This lesson concerns a sugar ABC transporter ATP-binding protein from Alphaproteobacteria and a small three-helix protein meant to bind it.

Target sequence: MASVTLSGVNKWYAGVVHAVQDISFRIEDGEFFGLLGPSGSGKTSVLRMLAGLERPTSGTIAFDDVPVQARSPQERNVAMVFEQNALYPHMTARQNISYPLKIRGLSKGEIETKVADVANMLNIAHLIDRRASQMSGGQQQRVAIARALVRRPNLLCLDEPIAHLDTLLRARLRGELKRLQRSLGTTSVIVTHDPIEAMTMTDRIALMRDGVMQQIGTADEIYNRPVNAFVAQFFGLHSMNVFTVSDVRDTPEFSGQCGGQKVLLPDCVKPHVQADRRIAIGARPSGVSVHKQGQAPRGADMLSLSGRVYVAEQLGDSILVTVQAGETTIQAMTPPSQVFGIDEPVDITIRENALYVFDGDQRTLRFASGQPLPGADRIASFG
Starting binder sequence: SILEKMDKYDKIFEKVRGDKEKRKEFLKEFEKFVEEAYQLMKNGDKDGLIAYVFALAILDFLR

This is the structural model for those sequences.
Amino acid sequence: MASVTLSGVNKWYAGVVHAVQDISFRIEDGEFFGLLGPSGSGKTSVLRMLAGLERPTSGTIAFDDVPVQARSPQERNVAMVFEQNALYPHMTARQNISYPLKIRGLSKGEIETKVADVANMLNIAHLIDRRASQMSGGQQQRVAIARALVRRPNLLCLDEPIAHLDTLLRARLRGELKRLQRSLGTTSVIVTHDPIEAMTMTDRIALMRDGVMQQIGTADEIYNRPVNAFVAQFFGLHSMNVFTVSDVRDTPEFSGQCGGQKVLLPDCVKPHVQADRRIAIGARPSGVSVHKQGQAPRGADMLSLSGRVYVAEQLGDSILVTVQAGETTIQAMTPPSQVFGIDEPVDITIRENALYVFDGDQRTLRFASGQPLPGADRIASFG
Amino acid sequence: SILEKMDKYDKIFEKVRGDKEKRKEFLKEFEKFVEEAYQLMKNGDKDGLIAYVFALAILDFLR
């Protein structure tokens, strides 16, 4: 397995689309690394350049500190698994998995042994003689992964490998892929648009938008210390609430206007009030509490808003409650024991230890932990 | 179709794989197929993707 380093990598298409803009980062040997972002983020272009399917316009890519950007996929010993499993349609699982070894000219005995080993690892030995039409989408995807792994690649590249599967099967395969990667220690890169896949499977994540690297870190780092509002709203099970409090004043009490009402503000956000007397507040749904009208606790350490329930969505172990306060909507994750009806009047509260603050350019000024984003360490978020 | 071409090249490769000079001749024609499959894959064609994955396996031998 190999370490991977990108240095100043750019990709232009047709001379006019700057699809990947001056990215640099390192993937450690044996790491499971995630490339995350929306459509058009550049994540697939990066993966294809790592695999040797596309060339960078400028910059270098190195495996074990040896430049490989001019080498073919086969010279790099990289294996790809595509979103569509791309099984050979008239071959069995055995035949699909064995094909790379057959091409290499291995003996029947050697092929049989190697195919059996990888089929056992992926829990597909019982379907080894089935054709693609006799297998589920999840089983077909395991066969495609087995075919890639039987070559013993230096780098495994996974291009949205489970995106086409149903929700329950995706959840199961995320755990299985993580366990497999840990067991084999193969340096792996997964491209996904789904934050949950990146969070649950990978060691570190690079979040991209519009060809630009936004943040690199562990799931915990990106979730708790997002560098800007885009990262905060994109990364997590539910988007972070971001709303503006206007007409902020300090006397007779520290307060402003939101949702057509006066709101008291915790002193902890006072340093971050903008020159135009506005402040952008963030709070994850899990940090918002909902109360029957008039039952909200009072305290100097919290922000409160009155509103009405727009909708309550059962999720099993929790309820996602959307509250309308004027033109502002705020989502809260509540216990299933708390039942709220549509249009019910409610109060929401957000404690200071759940508040994020953003500037006019959507950059994070305060994390929920209370620690400001360090000035020097902002540059380090590029990896 | 691109899958018909894939099947054709699989059969040809089996016939020429043991002969370095015949492999060189095969590669000249095969590179056209690789480019066709790549362009189909790039445009979202599933059969093009299948053919391209096949092409990569053959190219792995030829390295």
């Amino acid at each position: 397995m190999a370490s991977v380093t990108l240095s100043g990598v750019n990709k232009w298409y047709a001379g006019v689309v700057h699809a990947v803009q001056d990215i640099s980062f390192r993937i450690e040997d044996g790491e499971f690394f995630g490339l995350l972002g929306p459509s058009g983020s550049g994540k697939t272009s990066v993966l294809r350049m790592l695999a040797g399917l596309e060339r960078p316009t400028s910059g270098t890519i190195a495996f074990d500190d040896v430049p490989v950007q001019a080498r073919s996929p086969q010279e790099r010993n990289v294996a790809m698994v595509f979103e569509q499993n791309a099984l050979y349609p008239h071959m069995t699982a055995r035949q699909n998995i064995s094909y790379p070894l057959k091409i290499r000219g291995l003996s029947k005995g050697e092929i049989e042994t190697k195919v059996a080993d990888v089929a056992n690892m992926l829990n597909i030995a019982h379907l080894i003689d089935r054709r693609a039409s006799q297998m589920s989408g999840g089983q077909q995807q395991r066969v495609a992964i087995a075919r890639a792994l039987v070559r013993r690649p230096n780098l495994l590249c996974l291009d949205e490998p489970i995106a086409h599967l149903d929700t329950l099967l995706r959840a199961r395969l995320r755990g299985e892929l993580k366990r497999l990667q840990r067991s084999l220690g193969t340096t792996s890169v997964i491209v996904t648009h789904d934050p949950i896949e990146a969070m649950t499977m990978t060691d570190r994540i690079a979040l991209m938008r519009d060809g630009v690297m936004q943040q690199i870190g562990t799931a915990d780092e990106i979730y708790n210390r997002p560098v800007n509002a885009f990262v905060a709203q994109f990364f997590g099970l539910h988007s972070m609430n971001v709303f503006t409090v206007s007409d902020v004043r300090d006397t007779p009490e520290f307060s402003g206007q939101c949702g057509g009402q006066k709101v008291l503000l915790p002193d902890c956000v006072k340093p971050h009030v903008q020159a135009d007397r506005r402040i952008a507040i963030g709070a994850r749904p899990s940090g918002v509490s909902v109360h029957k009208q008039g039952q909200a606790p009072r305290g100097a350490d919290m922000l409160s808003l009155s509103g009405r329930v727009y909708v309550a969505e059962q999720l099993g172990d929790s309820i996602l409650v959307t509250v309308q306060a004027g033109e502002t909507t705020i989502q809260a994750m509540t216990p299933p024991s708390q039942v709220f009806g549509i249009d019910e009047p409610v109060d929401i509260t957000i404690r200071e230890n759940a508040l994020y603050v953003f500037d006019g350019d959507q950059r994070t000024l305060r994390f929920a932990s209370g620690q400001p984003l360090p000035g020097a360490d902002r540059i380090a978020s590029f990896g | 179709s691109i899958l018909e071409k894939m099947d054709k090249y699989d059969k040809i490769f089996e016939k020429v794989r043991g002969d370095k000079e015949k492999r060189k001749e095969f590669l000249k024609e095969f590179e056209k197929f690789v480019e066709e499959a790549y362009q189909l894959m790039k445009n979202g064609d599933k059969d093009g993707l299948i053919a391209y994955v096949f092409a990569l396996a053959i190219l792995d031998f030829l390295r």

Every structure and every binding outcome below is a prediction computed from modelled complexes of the two proteins, not a measurement.

Start with two replacements made together on the starting design, which is the best design so far. On the binder's first helix, glutamate 14 to aspartate shortens an acid that only grazes the target's Lys102. On the third helix, tyrosine 52 to alanine removes a ring that rests against the target's Leu53. Gain, loss or neutral for binding? Loss, by the prediction, and the starting design stays. The model finds no reliable placement for this variant, so there are no new contacts to read. A plausible factor is that alanine is too small to replace the ring's contact, but the pair was tested only together.

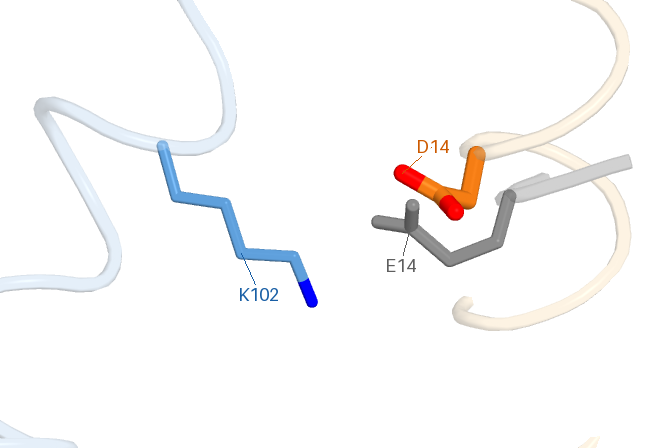
Glutamate 14 to aspartate near the target's Lys102, with the old side chain gray, the new one orange and the target's residue blue. Here and below, any dashes link polar atoms that lie close in one sampled model; the discussion ignores those that don't recur across predictions.

Now add bulk. Tyrosine 38 to tryptophan enlarges a second-helix ring that lightly touches the target's Leu53 and Glu54. Leucine 49 to phenylalanine changes a third-helix side chain nestled against Phe82, Gln84 and Ala86. Would this round hurt the binder's grip? Yes, predicted binding weakens, and the starting design remains the one to beat. Again the modelled pose is unreliable. Perhaps the larger rings fit poorly where the old side chains sat, though the contacts can't confirm it.

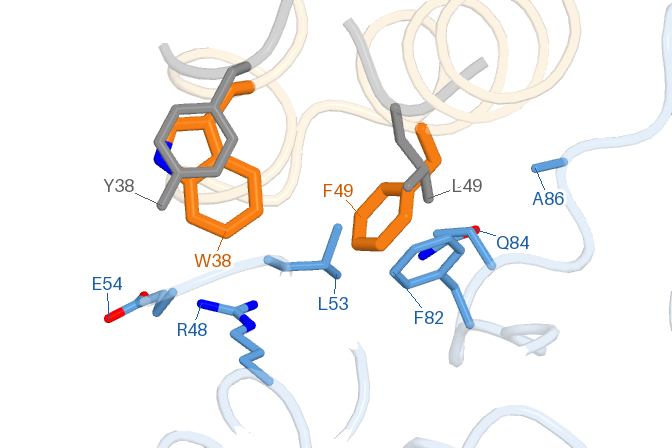
Tyrosine 38 to tryptophan and leucine 49 to phenylalanine, with the target's Arg48, Leu53, Glu54, Phe82, Gln84 and Ala86.

Stay on the third helix. Valine 53 to leucine lengthens a side chain packed on the target's Phe82 and Tyr88. Aspartate 60 to phenylalanine swaps an acid, which pairs with Arg104 and Arg151 and lies against Gln74, for a large greasy ring. Does the pair raise predicted binding? It doesn't; it lowers it by a wide margin, and nothing carries forward. With no trustworthy pose, the likeliest inference is the loss of a negative charge facing two arginines. The valine change may share the blame.

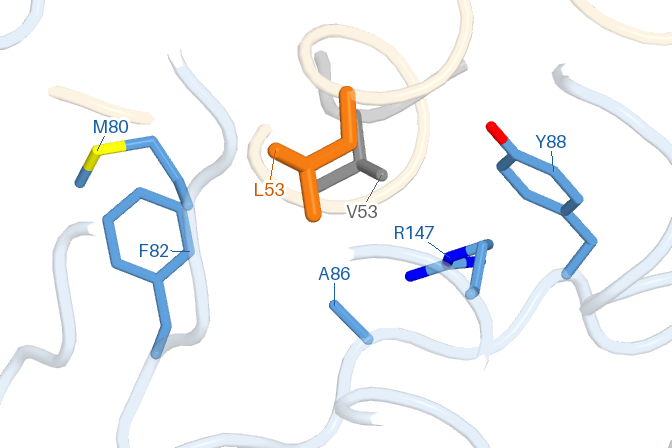
Valine 53 to leucine, with the target's Met80, Phe82, Ala86, Tyr88 and Arg147.

What if two other third-helix positions receive rings? Isoleucine 50, packed on the target's Ala86 and Tyr88, goes to phenylalanine, and leucine 59, lying on Gln74, goes to tryptophan. Where does the variant land relative to the best design so far? Far below it, the model predicts, so the starting design still stands. The placement is once more too uncertain to interpret. Both new side chains are much bulkier, and crowding is a reasonable suspicion, no more.

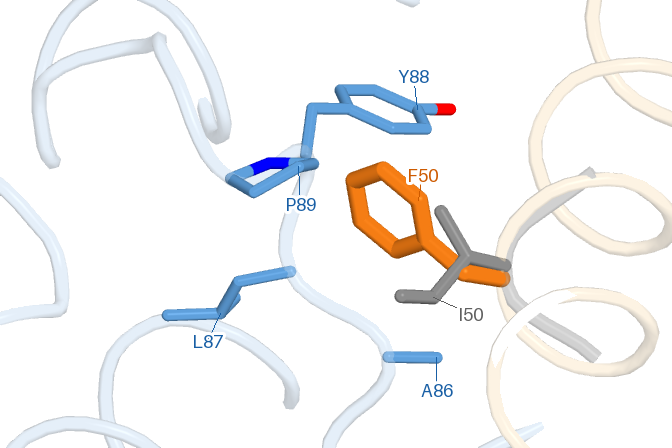
Isoleucine 50 to phenylalanine laid onto the earlier design's pose, with the target's Ala86, Leu87, Tyr88 and Pro89.

Next, a replacement that keeps its charge. Arginine 17, on the first helix, uses its side chain to hydrogen-bond to the backbone of the target's Lys102 and Ile103, and also packs on Ile103. It becomes lysine, while leucine 59, on Gln74, becomes glutamine. Gain, loss or neutral? A predicted loss, and the starting design is kept. Here the pose can be read: Lys17 holds no steady contact, and Gln59 only brushes Gln74. Positive charge alone seems not to replace what arginine does here, though the glutamine may contribute to the loss.

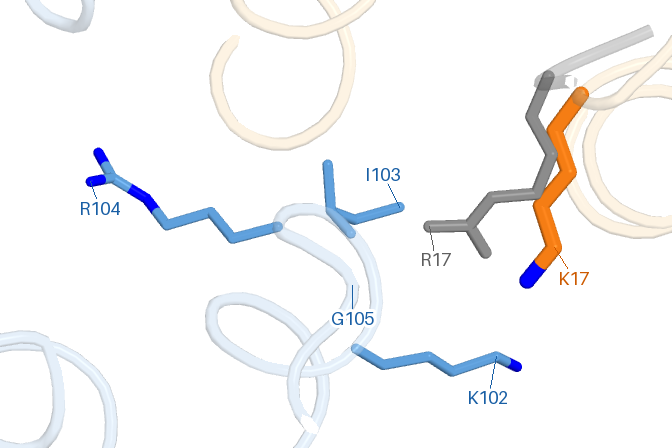
Arginine 17 to lysine, with the target's Lys102, Ile103, Arg104 and Gly105.

Now consider acids. Aspartate 7 to glutamate lengthens a first-helix side chain that has no steady contact. Alanine 57 to glutamate puts a charge on the third helix, where the alanine packs on the target's Tyr99. Would these weaken the grip? No, predicted binding improves, and this variant becomes the best design so far. Glu57 packs on Tyr99 and Pro100 and forms a salt bridge with Arg151, while Glu7 reaches His90. Nearby, Met6 now packs on Pro89 and Asp10 hydrogen-bonds to His90. There is a cost: Asp60 loses its salt bridges to Arg104 and Arg151, and Arg17 its packing on Ile103. An acid opposite Arg151 makes chemical sense, but the two replacements are not separated.

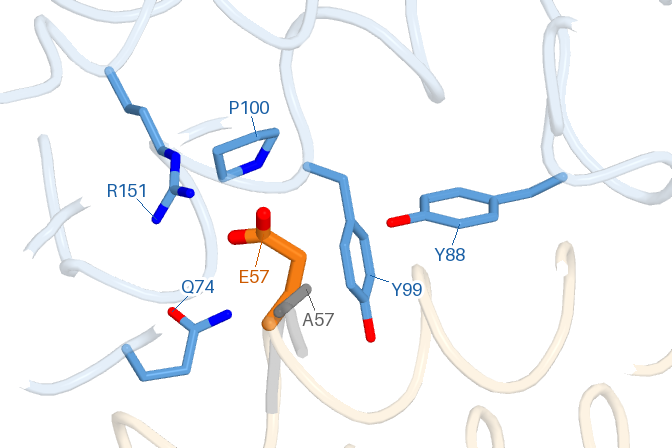
Alanine 57 to glutamate, with the target's Gln74, Tyr88, Tyr99, Pro100 and Arg151.

Is it the charge at 57 that matters, or just the shape? Glutamate 57 to glutamine keeps the size and drops the charge. Alongside it, phenylalanine 54 to tyrosine adds a hydroxyl to a third-helix ring packed on the target's Tyr88 and Tyr99. Does this raise predicted binding? It doesn't; the drop is large, and the glutamate version is retained. The pose is unreliable, so the contacts offer no explanation. Losing the charge that faces Arg151 fits the result, but so might a polar group on a buried-type ring.

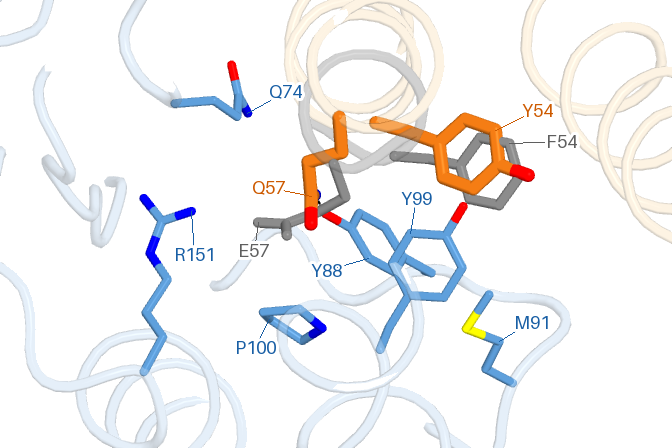
Phenylalanine 54 to tyrosine and glutamate 57 to glutamine, with the target's Gln74, Tyr88, Met91, Tyr99, Pro100 and Arg151.

Then try grease at the same place. Glutamate 57 goes to leucine, and its neighbour leucine 56, which packs on the target's Pro73 and makes a backbone hydrogen bond to Gln74, goes to methionine. Where does this land? Far below the best design so far, by prediction, which therefore stays. Met56 still packs on Pro73 but its backbone bond is gone. Leu57 touches Gln74 and Tyr99 without any salt bridge, and Ile58 lets go of Tyr99. The missing charge is again a fair suspect.

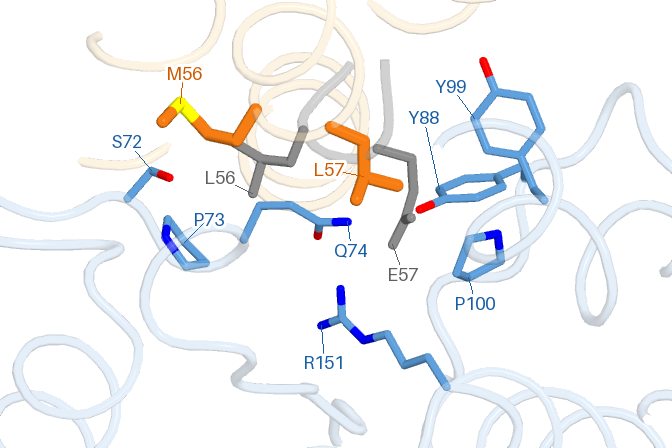
Leucine 56 to methionine and glutamate 57 to leucine, with the target's Ser72, Pro73, Gln74, Tyr88, Tyr99, Pro100 and Arg151.

Back to the first helix, where two acids become histidines. Aspartate 10 hydrogen-bonds to the target's His90 and Tyr99; glutamate 14 forms a salt bridge with Lys102. Gain, loss or neutral? Neutral, as far as the model can tell, so the best design so far does not change. The binder shifts on the target. His10 keeps a hydrogen bond to Tyr99 and packs on it, while His14 has no steady contact. Leu3 and Met6 settle on Tyr88, as contacts to Pro89 and His90 disappear. Perhaps these gains and losses roughly cancel.

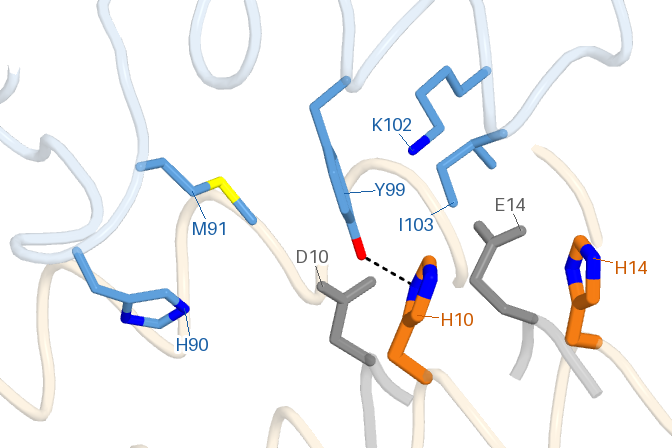
Aspartate 10 and glutamate 14 to histidine, with the target's His90, Met91, Tyr99, Lys102 and Ile103.

Remember phenylalanine at position 60? It returns, now that Asp60 merely packs on the target's Gln74 and has no salt bridge. With it comes methionine 6 to leucine, at a first-helix position touching Pro89. Would this hurt the grip? No, the predicted improvement is large, and this variant is now the best design so far. The pose shifts: Phe60 packs on Leu53 and Met80, Leu6 on Tyr88, and Glu7 hydrogen-bonds to Tyr88. Ile50 adds Pro89, while Glu14 loses its salt bridge with Lys102. A ring against two hydrophobic side chains is a sensible match, though Leu6 may share the credit.

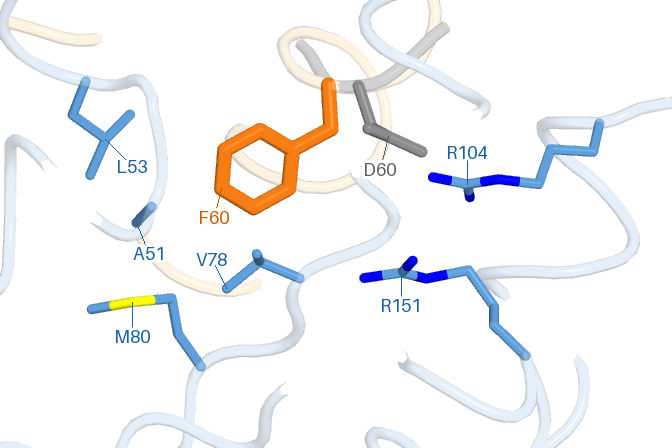
Aspartate 60 to phenylalanine, with the old binder laid onto the new pose and the target's Ala51, Leu53, Val78, Met80, Arg104 and Arg151.

How much does the ring at 54 matter? Phenylalanine 54 now packs on the target's Tyr88, Met91, Tyr99 and Arg147; it becomes leucine. Glutamate 14, grazing Lys102, becomes glutamine. Does this raise predicted binding? It doesn't; it lowers it, and Phe54 is kept. Leu54 still reaches Tyr88 and Tyr99 but loses Met91 and Arg147, Gln14 only skims Ile103, and Ile50 leaves Pro89. The smaller, non-aromatic side chain probably covers less of this surface.

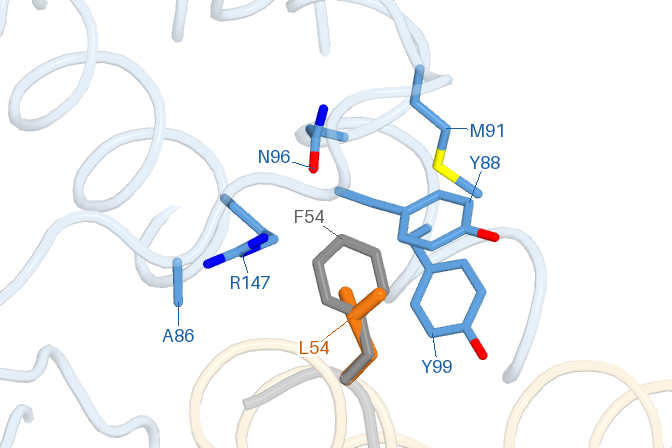
Phenylalanine 54 to leucine, with the target's Ala86, Tyr88, Met91, Asn96, Tyr99 and Arg147.

What does a charge do in a greasy spot? Isoleucine 50, packed on the target's Ala86, Tyr88 and Pro89, becomes aspartate, and tyrosine 38, packed on Arg48, becomes histidine. Where does the variant rank? Far below the best design so far, the model predicts, so neither is adopted. Asp50 has only slight contact with Ala86, Leu87 and Pro89, His38 barely meets Arg48, and Glu7 loses Tyr88. A charged side chain is likely a poor partner for this largely nonpolar patch.

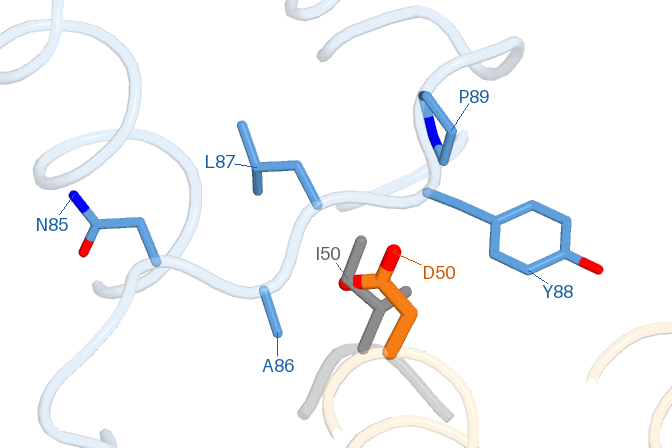
Isoleucine 50 to aspartate, with the target's Asn85, Ala86, Leu87, Tyr88 and Pro89.

Suppose the charge at 57 stays but the side chain shortens: glutamate 57 to aspartate. The glutamate packs on the target's Tyr99 and Pro100 and bridges to Arg104 and Arg151. With it goes phenylalanine 61 to asparagine, replacing a ring that packs on Ile103 and Arg104 at a position whose backbone bonds to Gln74. Gain, loss or neutral? A large predicted loss; the best design so far holds. Asn61 gains hydrogen bonds to Arg104 and Arg151, yet Asp57 keeps only Tyr99, and Glu7, Leu49 and Ile50 each lose packing. The shorter acid may simply not reach the arginines.

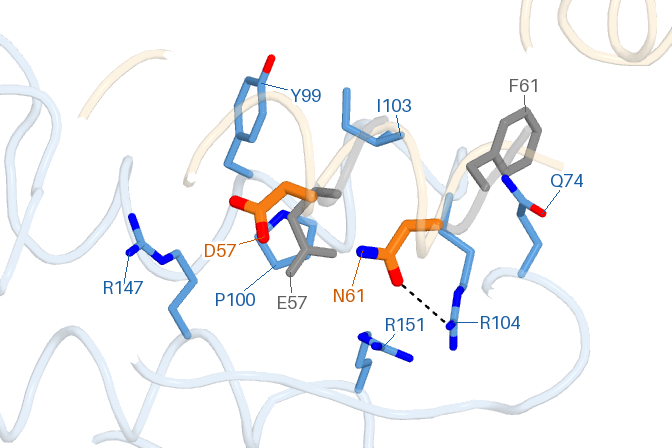
Glutamate 57 to aspartate and phenylalanine 61 to asparagine, with the target's Gln74, Tyr99, Pro100, Ile103, Arg104, Arg147 and Arg151.

Finally, two nonpolar exchanges. Valine 53, packed on the target's Phe82 and Ala86, becomes leucine, and phenylalanine 61, with the contacts just described, becomes methionine. Would they weaken the grip? Yes, predicted binding falls, and both are dropped. Leu53 keeps Phe82 but not Ala86; Met61 keeps Arg104 but loses Ile103 and the backbone bond to Gln74. Glu57 gains packing on Ile103, while Tyr52 loses a hydrogen bond to Arg48. Swapping one nonpolar side chain for another evidently isn't free, perhaps because shape matters here.

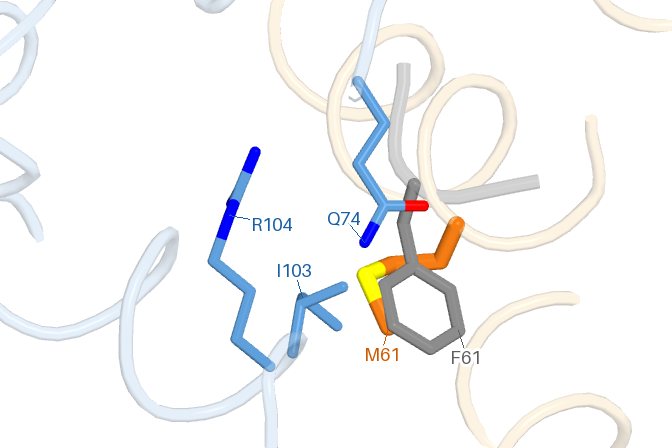
Phenylalanine 61 to methionine, with the target's Gln74, Ile103 and Arg104.

So the overall best is the variant carrying glutamate 7, glutamate 57, leucine 6 and phenylalanine 60, predicted to be far better than the start.

Final binder sequence: SILEKLEKYDKIFEKVRGDKEKRKEFLKEFEKFVEEAYQLMKNGDKDGLIAYVFALEILFFLR

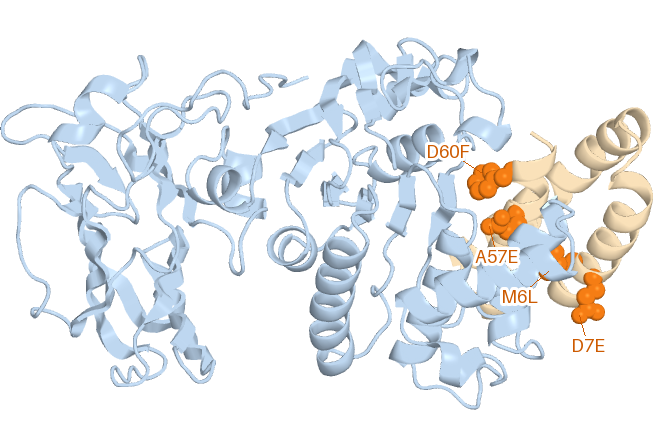
The whole final complex, with the target pale blue, the binder pale orange and the side chains that differ from the start shown as orange spheres.

What, then, does this target want from a binder? The predictions favor a third helix that carries most of the interface. Isoleucine 50 and valine 53 should stay compact and nonpolar against Phe82, Ala86, Tyr88 and Pro89; larger side chains at either position, and a charge at 50, appear only in variants predicted to be worse. Positions 54 and 61 favor phenylalanine, whose every tested substitute comes with a predicted loss. Position 57 favors glutamate, long and negative, facing Arg104 and Arg151: glutamine, leucine and aspartate all accompany large predicted losses. Position 60 depends on context, since phenylalanine appears in both a large loss and a large gain; it looks useful once glutamate 57 is there to meet the arginines. On the first helix, arginine 17 looks worth keeping for the backbone of Lys102 and Ile103, and leucine 6 suits Tyr88, while positions 10 and 14 seem more tolerant, at least of paired histidines. Avoid charge in the nonpolar patch, lost charge opposite the arginines, and needless bulk. Because replacements came in pairs, treat each of these as a strong hint, not an isolated proof.